# Fitting a helical minibinder to a rubrerythrin domain

How do you cover a surface where oily patches lie right beside charged side chains? Exposed methionines, valines and leucines invite nonpolar packing, while their charged neighbours need either water or a suitable partner. This is the problem posed by our target, a rubrerythrin diiron-binding domain-containing protein from Nitrospinota.

The target sequence, which may be one domain of the protein: MESNKETLGTVEGRLDVLRKCIVSEENSVNYYQTLTDKTPEDTDVNKGMRRMYHDLMQEEKKHVTRFRELISQWEQKLKDLENN

The starting binder, a 74-residue chain with two helices: SDERRRLAAAYIQIKRALKRFRRESFDLIERALEDGDDDRALRILRSDKPAVKRRPKKLEKLRDELNRFEDSSE

Modelled complex:
């Protein structure tokens, strides 16, 4: 097994890492959503904080999308290896 | 008033640092994965986890201080 050869073991290992990453990012999305929801809008400081939490949530959603794309790519690699 | 200005400057700087932290953390994980270094990606993920909650808590304390100045100015 050379370092640049994909095997069932290395592909499964990468998928395990990606799944841990996407769970962490999904938890951050939920966390920032919760912070957005509980932050009042009654002062300019609070409005600015609420906007910041919303922006952070949107950033984390981009990360979730990227990890989903990577997971799909690596799941296809796993199917290809299993069919050969 | 000087205290308010100092708190507002710190608040803005910490907000910017939090946004930078989340972007840079993701960039480092993606780079580790591109390099084939799954262990490094996991180390970054685990090391960032406590800060995800700790940094907003610090910022909320500064927000509360600033809101007290806004209430007293009205």
């Amino acid at each position: 097994m050379e370092s640049n050869k994909e095997t069932l073991g290395t592909v499964e290992g990468r998928l395990d890492v990606l799944r841990k990453c996407i769970v962490s990012e999904e938890n951050s999305v939920n966390y920032y959503q919760t912070l957005t929801d509980k932050t009042p809008e009654d002062t300019d400081v609070n409005k600015g904080m609420r906007r910041m939490y919303h922006d952070l949530m949107q950033e984390e959603k981009k990360h979730v999308t990227r990890f989903r794309e990577l997971i799909s790519q690596w799941e296809q690699k796993l199917k290809d290896l299993e069919n050969n | 008033s000087d205290e308010r200005r100092r708190l507002a400057a710190a608040y803005i700087q910490i907000k910017r640092a939090l946004k930078r932290f989340r972007r840079e953390s993701f960039d480092l994980i993606e780079r580790a994965l591109e390099d084939g270094d799954d262990d490094r990606a996991l180390r970054i993920l685990r090391s960032d986890k406590p800060a995800v909650k700790r940094r907003p808590k610090k910022l909320e304390k500064l927000r509360d201080e600033l809101n007290r100045f806004e209430d007293s100015s009205e």

Every structure here is predicted, and every effect on binding is computed from those models rather than measured. Each design is made from, and compared with, the best so far, called the current lead. Swapped residues always belong to the binder, and the partners they touch belong to the target.

## The surface around target Val45 and Tyr53

Problem 1. Binder Ala41 grazes target Val17, Arg63 rests on Val45 and Met49, and Leu66 meets Val45. What is the predicted binding outcome of A41M, R63F and L66I?

Solution. A reduction. Met41 reaches Val17 and Phe63 lies against Thr39 and Met49, but Ile66 only brushes Val45. The binder shifts, and its Tyr11 loses a hydrogen bond to the Val45 backbone. Added bulk may be responsible, though no swap is tested alone here.

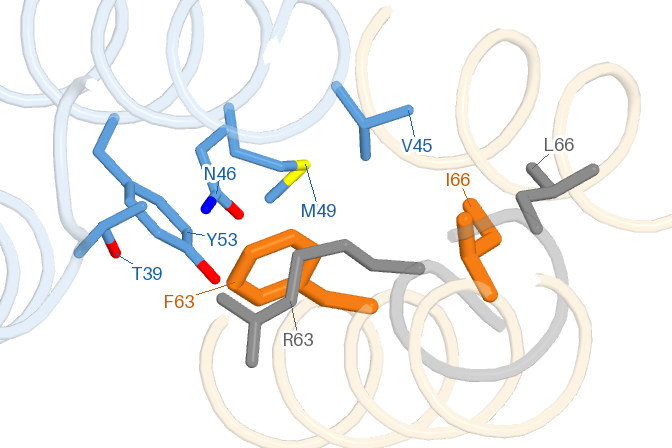
R63F and L66I near target Thr39, Val45 and Met49, with old side chains gray, new ones orange and target residues blue. Throughout, dashed lines are the polar contacts of just the one model drawn; the text counts only contacts that most of the models share.

Problem 2. Binder Pro56 sits against target Tyr53, while Arg23 skims Glu59 and Glu70 skims Thr43, Asp44 and Val45. Is the R23K, P56V, E70I design predicted to bind less well than the current lead?

Solution. No, it is predicted to bind better, and all three swaps carry forward. Val56 meets Leu35, Ile70 grazes Val45, and Lys23 has no steady partner. Binder Val52 gains target Tyr32, while binder Glu60 loses its hydrogen bond to Tyr53. The added nonpolar packing plausibly outweighs that loss.

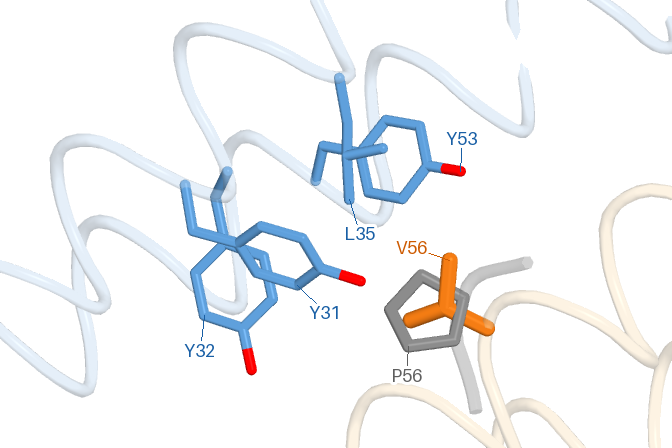
P56V among target Tyr31, Tyr32, Leu35 and Tyr53.

## The surface around target Arg14, Val17 and Phe67

Problem 3. Binder Tyr11 touches target Met49, Glu30 forms a salt bridge with Arg66, the Leu33 backbone hydrogen-bonds to Arg14, and Leu42 covers Val17 and Lys20. Do Y11A, E30F, L33R and L42A favor or disfavor modelled binding?

Solution. They strongly disfavor it. The binder cannot be placed reliably, so its new contacts are unknown. Likely costs are the packing surface lost with the alanines and a positive charge placed near target Arg14.

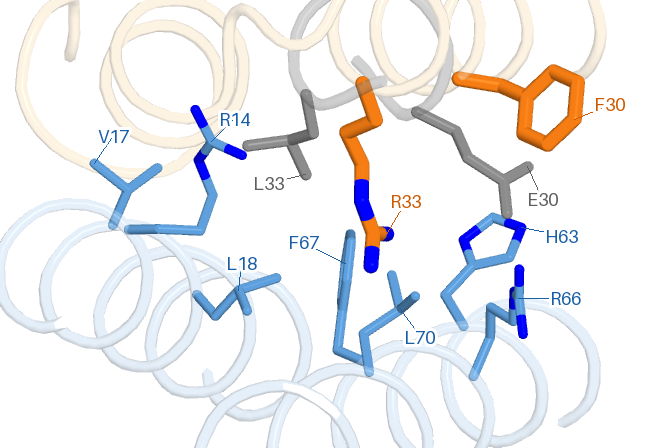
L33R and E30F, laid onto the earlier pose, near target Arg14, Arg66 and Phe67.

Problem 4. Binder Ile29 leans on target Phe67, Glu30 pairs with Arg66, the Leu33 backbone bonds to Arg14, and Leu45 covers Cys21 and Ser24. Are I29V, E30L, L33A and L45R positive, negative or null for predicted affinity?

Solution. Negative, most likely. Arg45 keeps Cys21, hydrogen-bonds to Ser24 and pairs with Glu25, while Val29 keeps Phe67 and Leu30 finds Leu70. However, the Arg66 salt bridge disappears and Ala33 hardly reaches Arg14. The new polar contacts apparently fail to repay these losses.

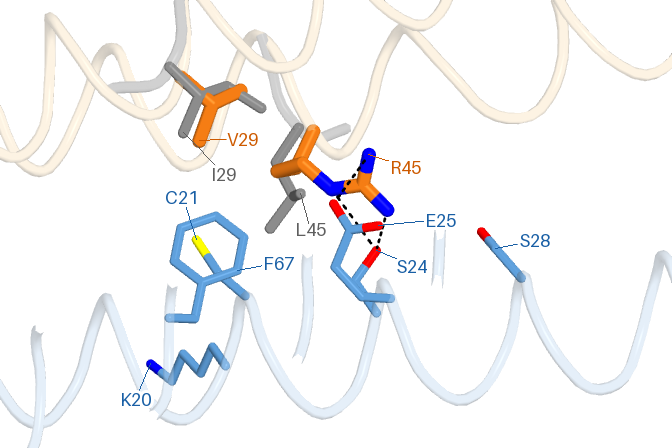
L45R and I29V with target Cys21, Ser24, Glu25 and Phe67.

Problem 5. Binder Ile29 contacts target Phe67, Asp38 pairs with Arg14 and touches Val17, Leu45 covers Cys21 and Ser24, and Leu59 meets Met49 and Met52. In which direction do I29E, D38E, L45R and L59K push predicted binding?

Solution. Sharply downward, with no trustworthy arrangement of the complex. Three nonpolar side chains become charged, and stripping water from them to bury them is probably too costly.

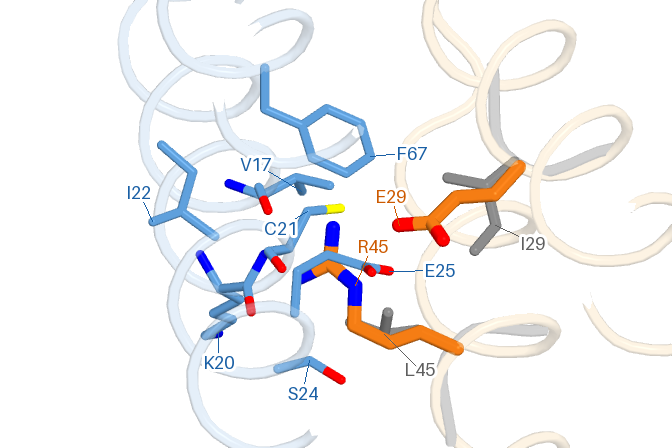
L45R and I29E, laid onto the earlier pose, near target Cys21, Ser24 and Phe67.

Problem 6. Binder Phe26 nestles against target His63, Arg66 and Phe67. Asp38 pairs with Arg14 beside Val17, and Leu42 covers Val17 and Lys20. Do F26Y, D38E and L42K reduce the binder's predicted hold?

Solution. Yes, greatly. Tyr26 hydrogen-bonds to Glu25 but leaves Arg66, Glu38 trades the Arg14 salt bridge for a bond to its backbone, and Lys42 retains only Val17. Even conservative swaps may upset a close fit, although the blame cannot be divided here.

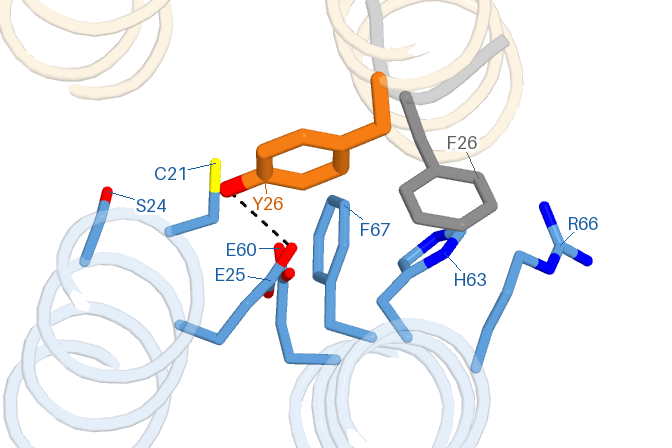
F26Y with target Glu25, His63, Arg66 and Phe67.

Problem 7. Binder Asp38 engages target Arg14 and Val17, Lys53 lies along Tyr31, and Glu60 lightly touches the area around Tyr53. What is the computed binding outcome of D38S, K53S and E60N?

Solution. A large reduction. Asn60 hydrogen-bonds to Tyr53, but Ser38 loses the salt bridge and Ser53 finds no lasting contact. Small, uncharged serine is probably a poor replacement at one or both positions.

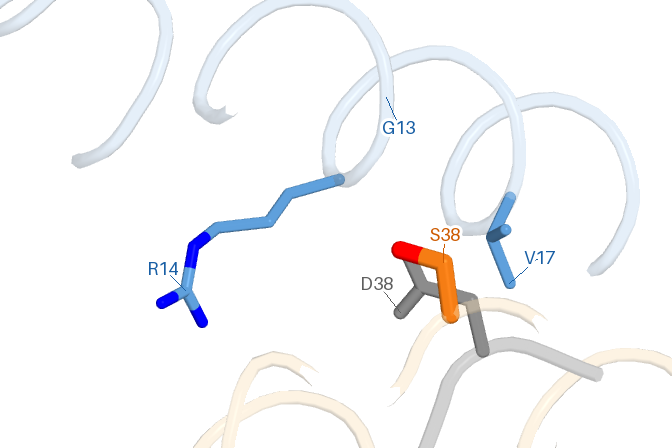
D38S beside target Gly13, Arg14 and Val17.

Problem 8. Binder Ala41 makes only glancing contact with target Val17. Is the A41L design expected to bind less well than the current lead?

Solution. Yes, far less well in the model. Leu41 still only grazes Val17, and the binder moves, breaking the salt bridges from its Lys19 and Arg22 to target Asp55 and Glu25. The design containing A41M also shifted, which suggests that this position has little room.

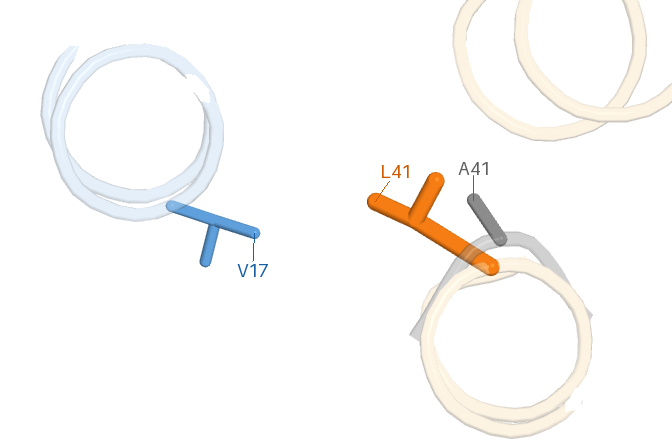
A41L beside target Val17, with the old binder laid onto the new pose.

Problem 9. Binder Glu30 pairs with target Arg66, Gly36 in the loop brushes Arg14, and Leu45 covers Cys21 and Ser24. Do E30Y, G36S and L45R favor or disfavor predicted binding?

Solution. They disfavor it heavily, and no dependable pose emerges. L45R recurs in losing designs, hinting that this patch prefers leucine, but it always comes with other swaps.

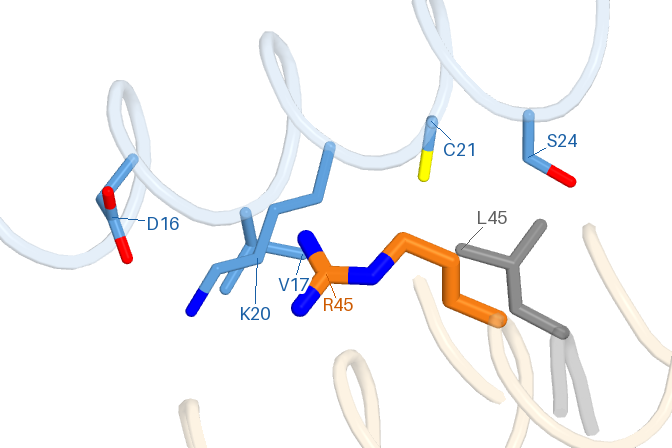
L45R, laid onto the earlier pose, near target Lys20, Cys21 and Ser24.

Problem 10. Binder Leu18 touches target Leu56, Phe26 meets His63, Arg66 and Phe67, and Lys49 skims Asn27 and Ser28. Would you rate L18I, F26Y and K49I positive, negative or null for predicted affinity?

Solution. Strongly negative, most likely. Ile18 switches to Met52, Ile49 meets Ser24, and Tyr26 keeps only His63. Binder Val52 and Val56 lose target Tyr32 and Leu35. Both F26Y designs give up packing against Arg66, so the extra hydroxyl may fit poorly.

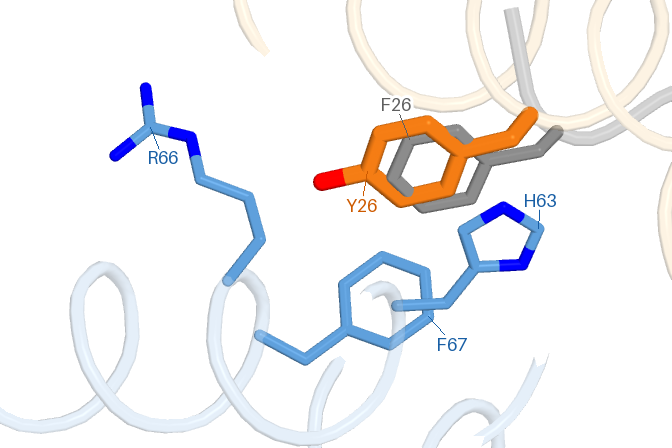
F26Y against target His63, Arg66 and Phe67.

## The target's methionine patch and acidic neighbours

Problem 11. Binder Leu66 rests against target Val45. In which direction does L66I push modelled binding?

Solution. Nowhere much, and the current lead stays. Ile66 still meets Val45, though binder Leu42 loses target Lys20. A similarly sized nonpolar side chain seems to serve about equally well.

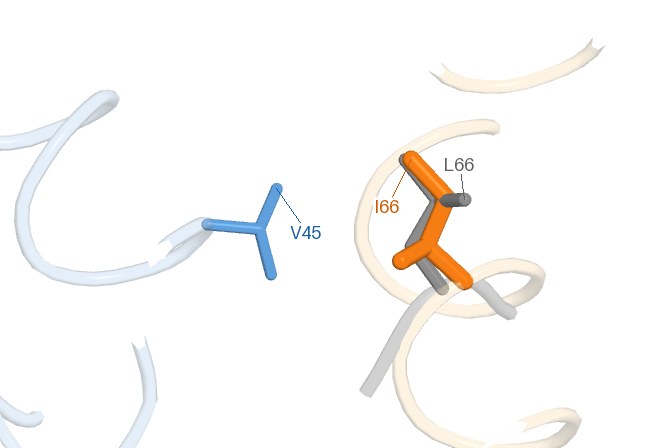
L66I beside target Val45.

Problem 12. Consider the same contact between binder Leu66 and target Val45. Does L66D loosen the predicted hold?

Solution. Yes, severely. Asp66 scarcely reaches Val45 and the binder shifts, its Arg63 leaving Val45 and its Asn67 losing a hydrogen bond to Thr43. Valine offers a carboxylate no polar partner, which probably explains why isoleucine is tolerated and aspartate is not.

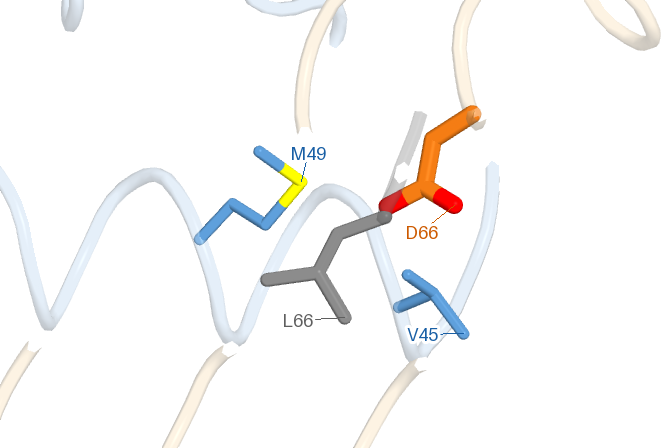
L66D near target Val45 and Met49, with the old binder laid onto the new pose.

Problem 13. Binder Arg22 forms salt bridges with target Glu25 and Glu60. What is the predicted binding outcome of R22T?

Solution. An improvement, and R22T joins the current lead. Thr22 only skims the target, but binder Lys49 now pairs with both glutamates and hydrogen-bonds to Ser28. Binder Val52 loses target Tyr32. Shortening one side chain appears to let another take over its partners, perhaps with less strain.

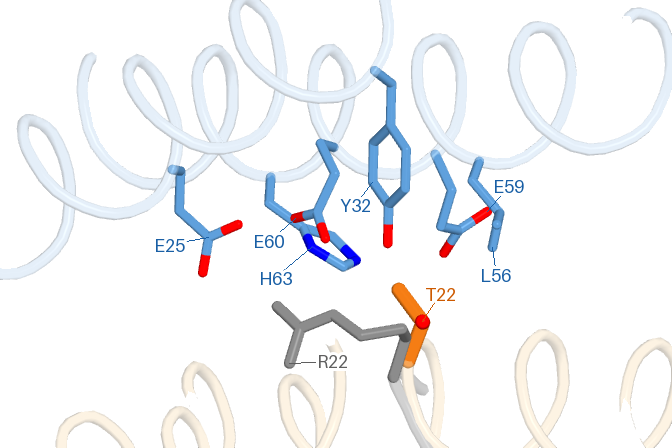
R22T among target Glu25, Leu56, Glu60 and His63.

Problem 14. Binder Phe26 meets target His63, Arg66 and Phe67, Val56 now touches Tyr31, Leu59 covers Met49 and Met52, and Ile70 grazes Thr43 and Val45. Is the F26L, V56I, L59Q, I70V design predicted to bind less well than the current lead?

Solution. Yes, less well. Leu26 loses Arg66, Ile56 and Val70 make only faint contacts, and Gln59 stays against both methionines. Losing the aromatic ring and setting a polar amide on an oily patch could each contribute.

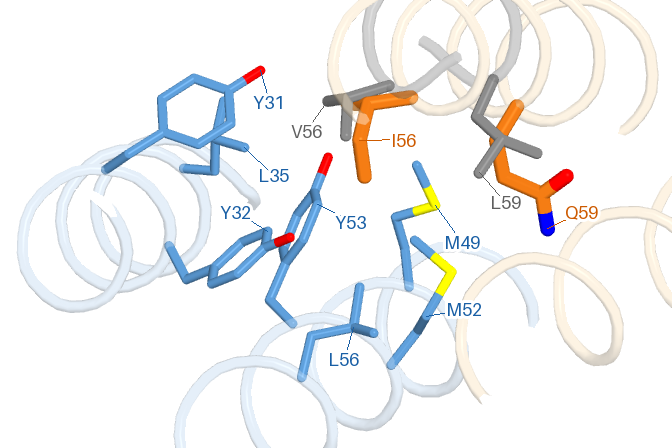
V56I and L59Q near target Tyr31, Met49 and Met52.

Problem 15. Binder Arg63 lies against target Val45. Does R63A favor or disfavor computed binding?

Solution. Neither, it seems, so the current lead keeps arginine. Ala63 touches Met49 instead, suggesting that modest packing is enough here and the charge adds little.

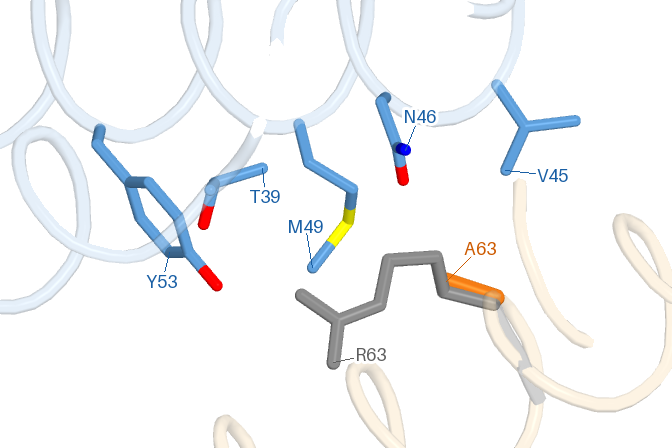
R63A near target Val45 and Met49.

## The two ends of the interface

Problem 16. Binder Tyr11 covers target Val45 and Met49 and hydrogen-bonds to the Val45 backbone. Lys19 touches Met52 and pairs with Asp55, Glu30 pairs with Arg66, and Gly36 brushes Arg14. Are Y11W, K19M, E30V and G36K positive, negative or null for predicted affinity?

Solution. Positive, most likely, and all four carry forward. Trp11 spreads over Val45, Gly48 and Met49, Met19 lies along Asp55, Leu56 and Glu59, and Val30 grazes Phe67. Lys36 touches Arg14, pairs with Glu6 and hydrogen-bonds to the Asn4 backbone. Binder Leu33 loses its hydrogen bond but gains Val17 and Leu18.

Broader packing and the new loop contacts plausibly outweigh the lost salt bridges, including that from binder Lys49 to target Glu25. No single swap can claim the credit.

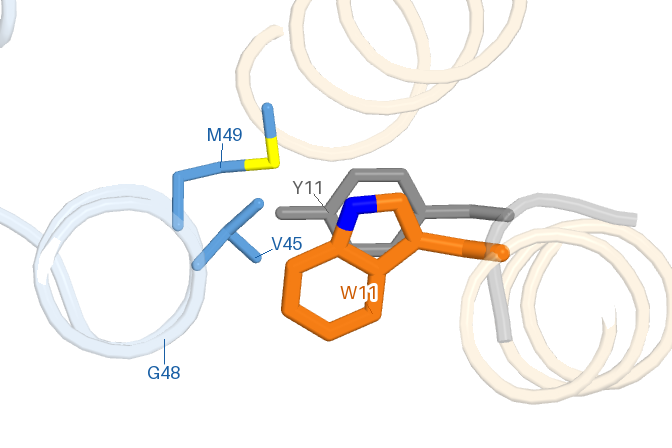
Y11W over target Val45, Gly48 and Met49.

Problem 17. Binder Phe26 meets target His63, Arg66 and Phe67, Leu33 covers Arg14, Val17 and Leu18, Arg63 touches Val45 and Met49, and Leu66 touches Val45. Which way do F26L, L33R, R63K and L66K push predicted binding?

Solution. Steeply downward, leaving the binder's placement uncertain. Charges at binder positions 33 and 66 probably spoil nonpolar contacts at both ends at once.

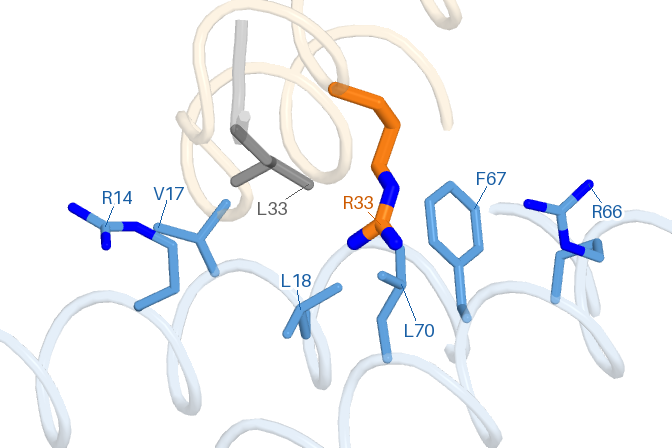
L33R, laid onto the earlier pose, near target Arg14, Val17 and Leu18.

Problem 18. Binder Asp38 pairs with target Arg14 and touches Val17, Arg63 meets Val45 and Met49, and Asn67 hydrogen-bonds to Thr43 and Asn46. Do D38W, R63W and N67K weaken the modelled hold?

Solution. Yes, by a wide margin. Trp38 covers Gly13, Arg14 and Val17 without a salt bridge, and Lys67 touches Val45 without the former hydrogen bonds. Trp63 bonds to the Val45 backbone and covers Val45, Gly48 and Met49, while binder Trp11 loses Val45 and Gly48. These two rings may be competing for one patch.

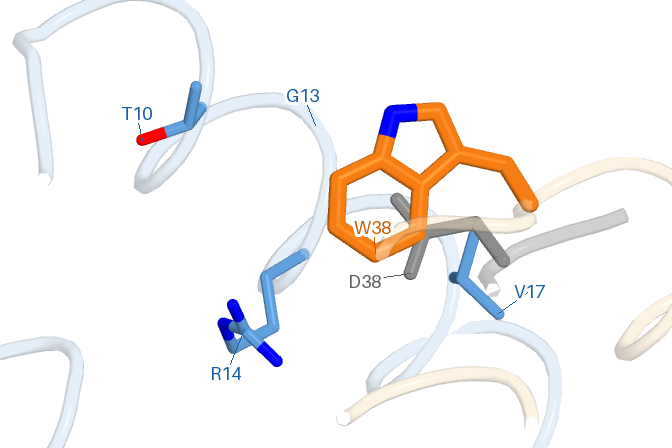
D38W beside target Gly13, Arg14 and Val17.

## What this target wants from a binder

The best design overall is design 16, which is predicted to bind far better than the start and has a confidently modelled interface. It carries Y11W, K19M, R22T, R23K, E30V, G36K, P56V and E70I.

Its sequence: SDERRRLAAAWIQIKRALMRFTKESFDLIVRALEDKDDDRALRILRSDKPAVKRRVKKLEKLRDELNRFIDSSE

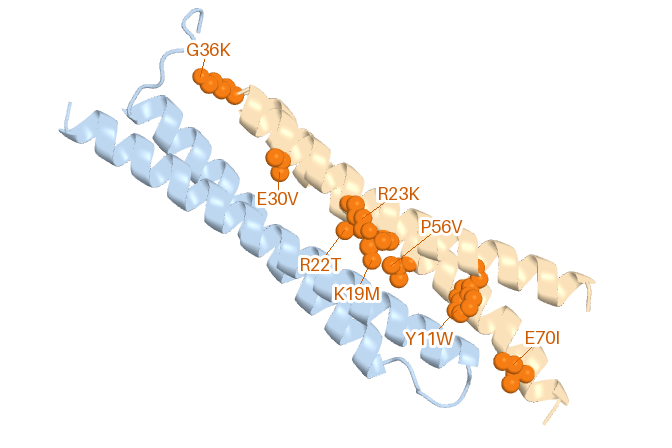
The whole final complex, with the target pale blue, the binder pale orange and side chains that differ from the start as orange spheres.

The predictions favor nonpolar coverage along both binder helices. At one end, binder Trp11, Leu59 and Leu66 cover the patch formed by target Val45, Met49 and Met52. In the middle, binder Leu18 and Met19 meet target Leu56, while binder Val52 and Val56 meet target Tyr32 and Leu35. Toward the other end, binder Phe26 and Ile29 gather around target Phe67, and binder Leu33, Leu42 and Leu45 follow the target helix from Arg14 to Ser24.

The favored polar contacts lie near the edges: binder Asp38 with target Arg14, binder Lys36 with target Glu6, and binder Asn67 with target Thr43 and Asn46. A salt bridge is not automatically worth keeping, since threonine outperforms arginine at binder position 22.

Single swaps give the clearest warnings: the predictions favor keeping binder position 41 small and position 66 nonpolar. More tentatively, the combined swaps argue against charges at binder positions 29, 33, 45 and 59, against replacing Phe26 or Asp38, and against a large ring at position 63.